Designing a minibinder for a DUF5659 domain-containing protein

A tryptophan on a helix is the most distinctive residue of this site on the DUF5659 domain-containing protein from Candidatus Woesebacteria. Around it lie other helical residues, strands bearing a phenylalanine, and loops with charged and polar side chains.

The target sequence, possibly one domain of the protein: MEKQTELFKTSDIKSSAYLLTEGISIVKIIKSDPQKVHFCFPNTPEVKNLLQRYWTNRASANPRLLFDNFDYLKGLIHRDYEI

The starting binder, 94 residues long: SLLDEKSLNEIKEIFNKDEEKGKEAIRILKEAIKEAEEKGNVVPVVNFLLDIVNSPDEKIGDKAEEILKKLSDINSKVGEKEFKEFLLKIKKLL

Modelled complex:
Amino acid sequence: MEKQTELFKTSDIKSSAYLLTEGISIVKIIKSDPQKVHFCFPNTPEVKNLLQRYWTNRASANPRLLFDNFDYLKGLIHRDYEI
Amino acid sequence: SLLDEKSLNEIKEIFNKDEEKGKEAIRILKEAIKEAEEKGNVVPVVNFLLDIVNSPDEKIGDKAEEILKKLSDINSKVGEKEFKEFLLKIKKLL
Repeated sequence: MEKQTELFKTSDIKSSAYLLTEGISIVKIIKSDPQKVHFCFPNTPEVKNLLQRYWTNRASANPRLLFDNFDYLKGLIHRDYEI
Repeated sequence: SLLDEKSLNEIKEIFNKDEEKGKEAIRILKEAIKEAEEKGNVVPVVNFLLDIVNSPDEKIGDKAEEILKKLSDINSKVGEKEFKEFLLKIKKLL
């Protein structure tokens, strides 16, 4: 549907942490399945270009920020199950 | 290790699981591989898979992400030249 073309939806936490590290904000988080979370980002050429670099092993990121963002996303997943 | 028969069969299965969508996806992938060869890089194939990751069918999107992870791991270990050779093997299977 048209909502899917406005957002880029992914279940991959590591590439999501990379997007956060590059300054892209999460638009929302979808938890339609308790064991599967989707992270939603703007569906823009910038996001696609960053992911292209990530998946072709051409991305570069501050390692402290990358690990912090990964831990942040893990915390979001677990927090929802514990509330 | 990432060029094993299991990984190749998984890629083949994603394109053949839904007969109509599989035929269309194979056609688009062949065009992406052709563009990658002309440009001398693998970006068009990655872009194709990223479009599939955002599929309304979550099972197909998840499988596309799994393929991206495998292709990225191959590229990180063997470089872009060998990555292109891996893509040619996929093209041969199609």

The structures and binding effects described here are all predicted, not measured. The binder meets the target with its third and fourth helices. Every edit is to the binder, and each mutant is made from, and compared with, the best design so far.

Mutant 1. The edits are V to A at position 46, N to K at 54 and E to F at 65. V46 rests against target T56, N54 contacts target F8 and hydrogen-bonds to the nearby backbone, and E65 hydrogen-bonds to target T10 and S11. The result is a large predicted loss, so the starting design stays. No reliable binding position emerges. Phenylalanine cannot replace glutamate's hydrogen bonds and lysine's side chain cannot accept any, so lost polar pairing is a plausible cause.

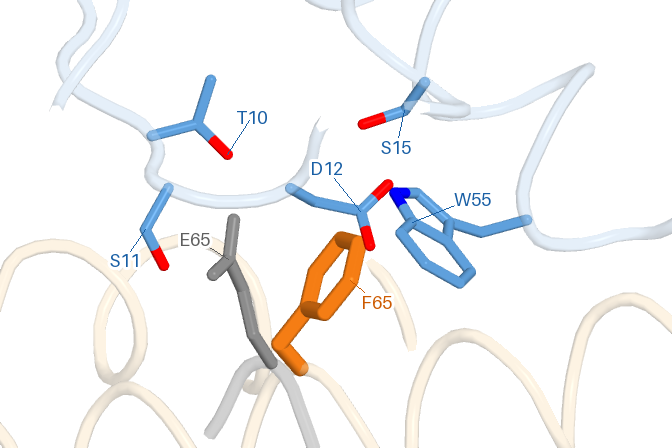
E to F at position 65, overlaid on the earlier pose near target T10, S11 and W55, with the old side chain gray, the new one orange and target residues blue. The close-ups each come from a single predicted structure, whose polar contacts are dashed; the text counts only contacts that most of the models share.

Mutant 2. This one has V to S at position 42, V to L at 45 and L to I at 68. In helix 3, V42 grazes target T56 and V45 makes no lasting contact; in helix 4, L68 lies against target W55. The mutant is predicted to bind more tightly and becomes the best design so far. The edited positions keep much the same contacts, but binder V46 now also reaches target Q52, and binder L50 reaches target F8. Helix 3 may be seated better, though no single edit can be credited.

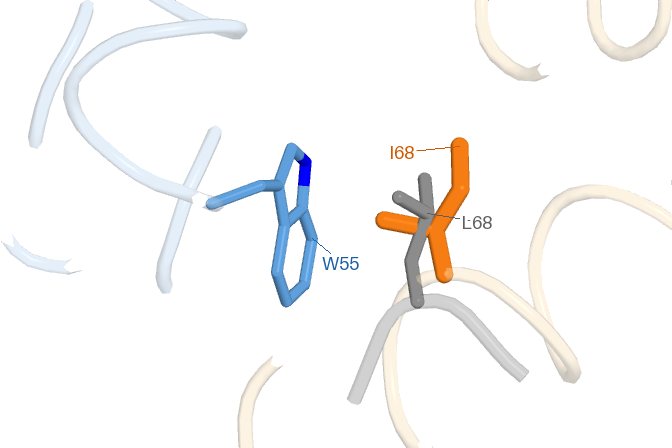
L to I at position 68, beside target W55.

Mutant 3. Next come V to I at position 43, which sits against target Q52, and E to K at 58, which forms a salt bridge with target K9 and a hydrogen bond with target H38. The pair is computed to be strongly unfavorable and is dropped. The binder's placement becomes uncertain. A lysine facing target K9 would probably turn attraction into repulsion, and the larger isoleucine may add crowding.

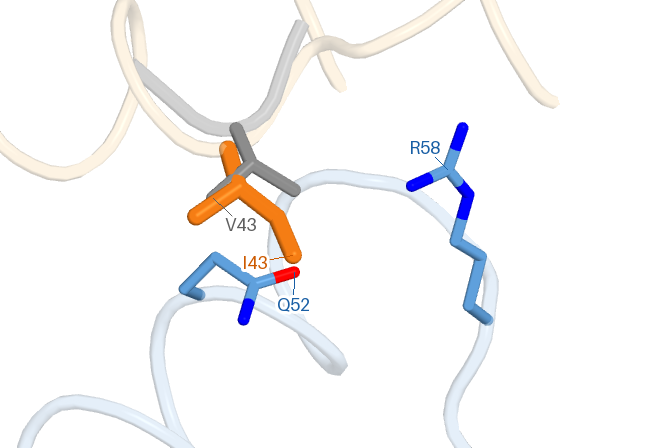
V to I at position 43, overlaid on the earlier pose with target Q52 and R58.

Mutant 4. The edits are V to F at position 46, L to M at 50, D to N at 51 and E to L at 82. V46 touches target Q52 and T56, while L50 nestles among target F8, K48, L51 and Q52. D51 pairs with target K48, and E82 in helix 5 has no regular partner. This mutant is predicted to bind much more weakly and is set aside. Binder F46 trades target Q52 for W55, M50 loses target F8 and K48, and N51 makes a hydrogen bond in place of the salt bridge. Binder N47 also leaves target K48, suggesting a looser hold along helix 3.

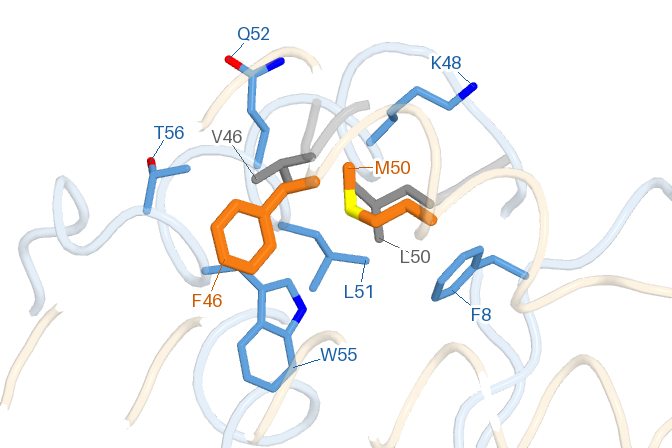
L to M at position 50 and V to F at 46, among target F8, K48, L51, Q52, W55 and T56.

Mutant 5. Here we have N to Q at position 54, E to Q at 58, D to E at 62 and E to S at 65. On the target, N54 touches F8, E58 engages K9 and H38, D62 pairs with K36, and E65 hydrogen-bonds to T10 and S11. Together they are predicted to destabilize the complex, and none is kept. Binder Q54 and E62 hold on to their partners, but Q58 and S65 lose theirs. Those losses are the likely cost: glutamine has no charge to offer target K9, and serine is probably too short to reach target T10.

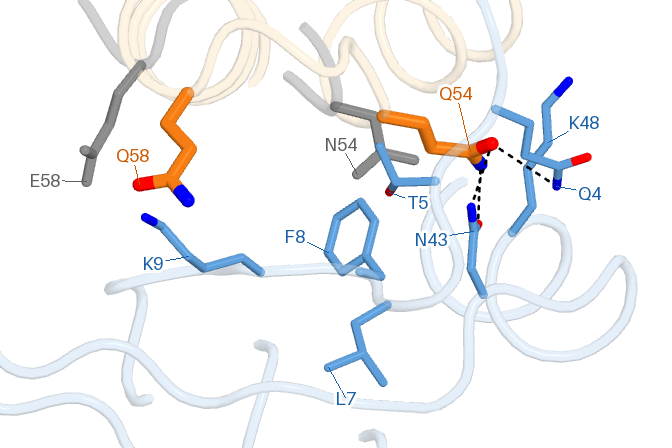
N to Q at position 54 and E to Q at 58, near target L7, F8 and K9.

Mutant 6. The edits are S to K at position 42, which only brushes target T56, and S to T at 72. S72 lies on target W55 and hydrogen-bonds to its backbone, while its own backbone bonds to target N57. A large predicted loss follows, and both are discarded. With no dependable model of the complex, I can only infer that threonine's extra methyl crowds the tryptophan, or that the long lysine fits poorly.

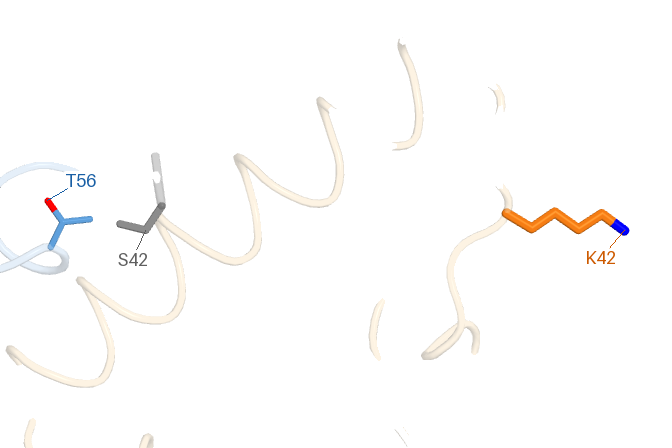
S to K at position 42, overlaid on the earlier pose beside target T56.

Mutant 7. This combines E to K at position 31, S to I at 42, D to K at 51 and K to D at 69. E31 in helix 2 has no stable contact, and S42 skims target T56. D51 forms a salt bridge with target K48, and K69 forms one with target D12 while leaning on target W55. The set is predicted to destabilize the complex severely and is not kept. The binder finds no convincing position, probably because both salt bridges become pairs of like charges.

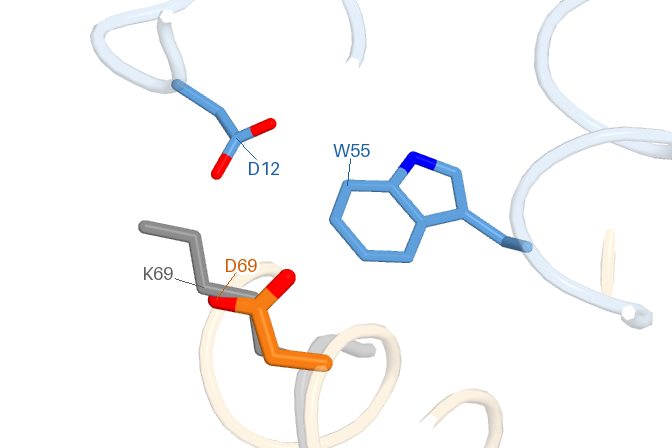
K to D at position 69, overlaid on the earlier pose with target D12 and W55.

Mutant 8. The edits are V to L at position 43, N to T at 54, S to I at 55 and S to A at 76. V43 touches target Q52 and N54 touches target F8; both serines are loop residues without lasting contacts. Binding is predicted to be much weaker, so the best design so far stands. The arrangement of the complex is unclear. Threonine is shorter than asparagine and branches near the backbone, which may suit the end of helix 3 poorly, but the other edits could matter as much.

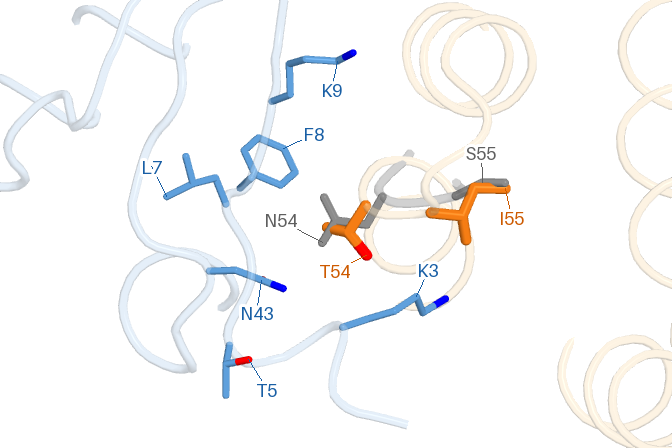
N to T at position 54 and S to I at 55, near target L7, F8 and K9.

Mutant 9. Now take V to G at position 46, K to E at 69 and N to H at 75. V46 contacts target Q52 and T56, K69 contacts target D12 and W55, and N75 in a loop just reaches target N57. These are computed to be highly unfavorable and are left behind. No trustworthy complex results. Glycine removes a packing side chain and tends to weaken helices, while glutamate would be expected to repel target D12.

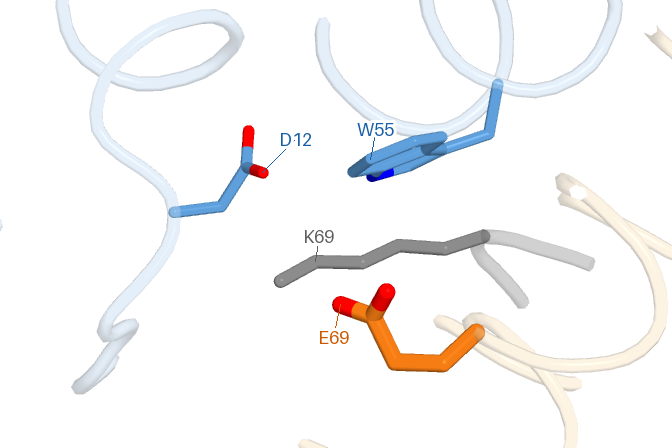
K to E at position 69, overlaid on the earlier pose with target D12 and W55.

Mutant 10. The edits are L to F at position 50, V to A at 53, E to A at 65 and K to R at 69. L50 sits among target F8, K48, L51 and Q52, and V53 also touches F8. E65 bonds to target T10 and S11, and K69 spans target D12 and W55. The mutant is predicted to bind far more weakly and is dropped. Its docking is unresolved. Arginine preserves the charge, so I suspect disturbed packing around target F8 and the missing glutamate, although arginine's shape is not cleared.

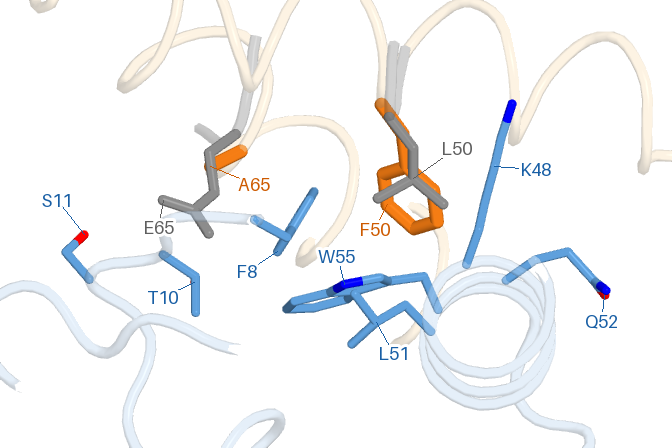
L to F at position 50 and E to A at 65, overlaid on the earlier pose with target F8, T10, S11, L51 and W55.

Mutant 11. This has V to L at position 53, P to T at 56 and E to L at 65. V53 lies against target F8, P56 is a loop residue with no regular contact, and E65 bonds to target T10 and S11. The outcome is a predicted loss, and the edits go no further. Binder L53 still meets target F8, T56 grazes target T5, and L65 rests on target D12 and W55. Binder E58 loses its salt bridge to target K9. The new packing apparently does not repay the lost polar contacts.

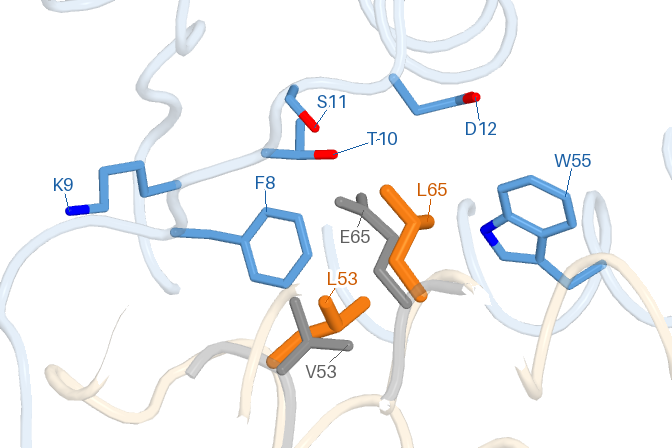
E to L at position 65 and V to L at 53, with target F8, T10, S11, D12 and W55.

Mutant 12. The edits are K to E at position 63, I back to L at 68, S to A at 72 and S to D at 76. K63 and S76 have no fixed partners, I68 and S72 both lie on target W55, and S72 also hydrogen-bonds to target W55 and N57. They are predicted to stabilize the complex, making this the best design so far. Binder L68 and A72 stay on the tryptophan, and A72 keeps the backbone bond to target N57, so the serine hydroxyl seems dispensable. Binder D76 gains a salt bridge with target R58, which may contribute, as may alanine's preference for helices.

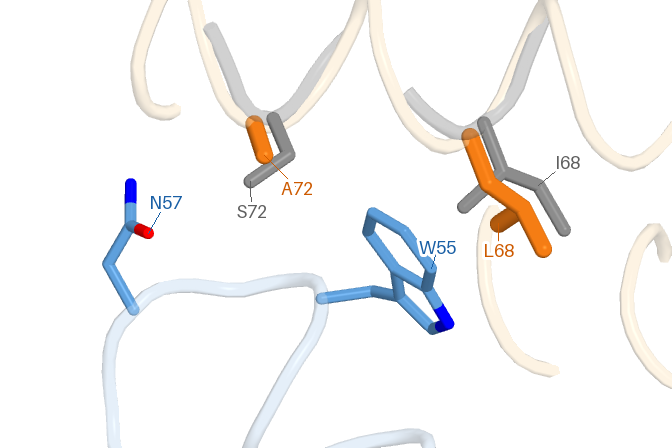
S to A at position 72 and I to L at 68, beside target W55 and N57.

Mutant 13. Next are L to Q at position 50, I to Y at 74 and D to A at 76. L50 occupies its patch of target F8, K48, L51 and Q52, I74 has no lasting contact, and D76 pairs with target R58. The combination is computed to be very unfavorable and is not carried forward. Binder Q50 keeps only target L51 and adds a hydrogen bond to target W55, neighboring contacts shift, and A76 merely brushes target N57. A polar amide is probably a poor substitute for leucine here, and the salt bridge is gone too.

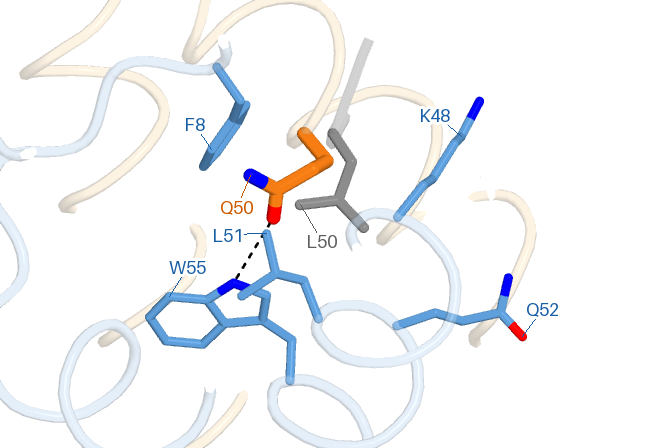
L to Q at position 50, among target F8, K48, L51, Q52 and W55.

Mutant 14. The edits are E to D at position 13 in helix 1 and I to K at 74 in helix 4, neither of which regularly touches the target. The pair gives a predicted gain and joins the best design so far. The new side chains also stay clear of the target. Binder E58 picks up packing and a hydrogen bond with target H38, while binder N47 stops packing against target Q52. Any effect is presumably indirect.

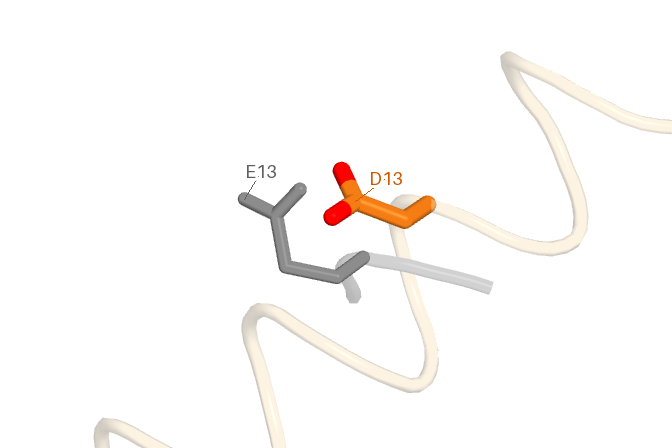
E to D at position 13, with no target residue close enough to draw.

Mutant 15. This one has L to Y at position 50, D to W at 51 and L to M at 68. L50 contacts target F8, K48, L51 and Q52, D51 pairs with target K48, and L68 rests on target W55. It is predicted to bind much more weakly and is discarded. The binder cannot be placed with confidence. Adjacent large rings may overfill the space against the target helix, and tryptophan cannot form the salt bridge.

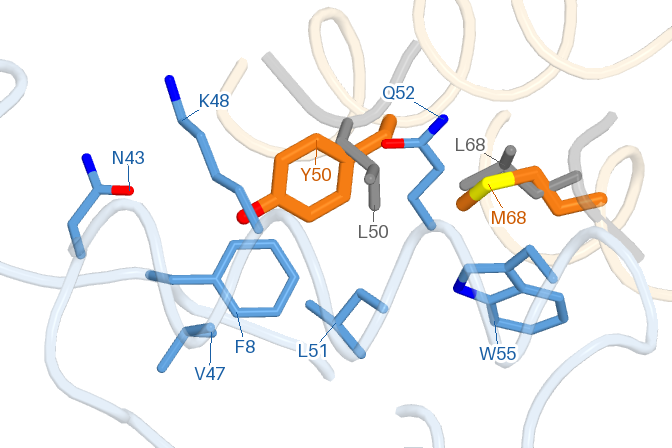
L to Y at position 50 and L to M at 68, overlaid on the earlier pose with target F8, K48, L51, Q52 and W55.

Mutant 16. The edits are A to G at position 32 and E to K at 35 in helix 2, D to N at 57 in a loop, and K to E at 59 in helix 4. None of the old residues has a persistent target contact. This mutant is predicted to bind more tightly, and all its edits are kept. The new residues make no lasting contact either, so the contacts do not explain the gain.

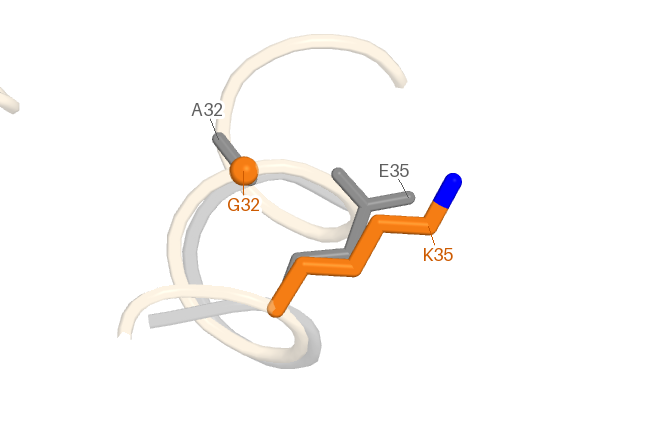
A to G at position 32 and E to K at 35, with no target residue close enough to draw.

Mutant 16 is the best design overall, combining its own edits with those of mutants 2, 12 and 14, with position 68 back at leucine. It is predicted to bind far more tightly than the start, with a confidently modelled interface.

The final sequence: SLLDEKSLNEIKDIFNKDEEKGKEAIRILKEGIKKAEEKGNSVPLVNFLLDIVNSPNEEIGDEAEEILKKLADKNDKVGEKEFKEFLLKIKKLL

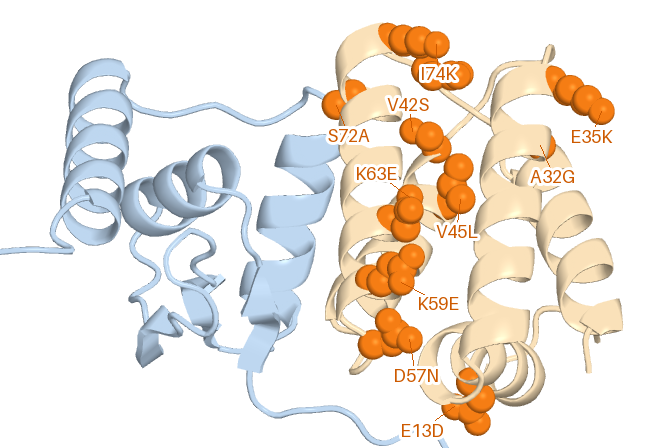
The final complex, with the target pale blue, the binder pale orange and side chains that differ from the start as orange spheres.

So what does this target want? Since edits always came in groups, preferences at single positions are inferences. On binder helix 3, the predictions favor modest aliphatic side chains: V43 and V46 against target Q52 and T56, L50 against target K48, L51 and Q52, and V53 against target F8. Binder N47 adds packing, and N54 supplies an amide for the backbone of target L7 and K9. On helix 4, they favor leucine or isoleucine at 68 and a small residue at 72 against target W55, with the backbone of 72 and the nearby N75 hydrogen-bonding to target N57.

Around that packing, the predictions favor matched charges: binder D51 with target K48, D62 with K36, and K69 with D12. Binder E65 provides a long hydrogen-bond acceptor for target T10. Acids at binder positions 58 and 76 are also retained, though their salt bridges to target K9 and R58 are not steady features of the final model.

The things to avoid are charge reversals at binder positions 51, 58 and 69, aromatic or polar replacements for L50, large size changes at 46, and removing E65. Every predicted gain leaves those residues alone and comes from mild changes at the interface or from edits beside and beyond it.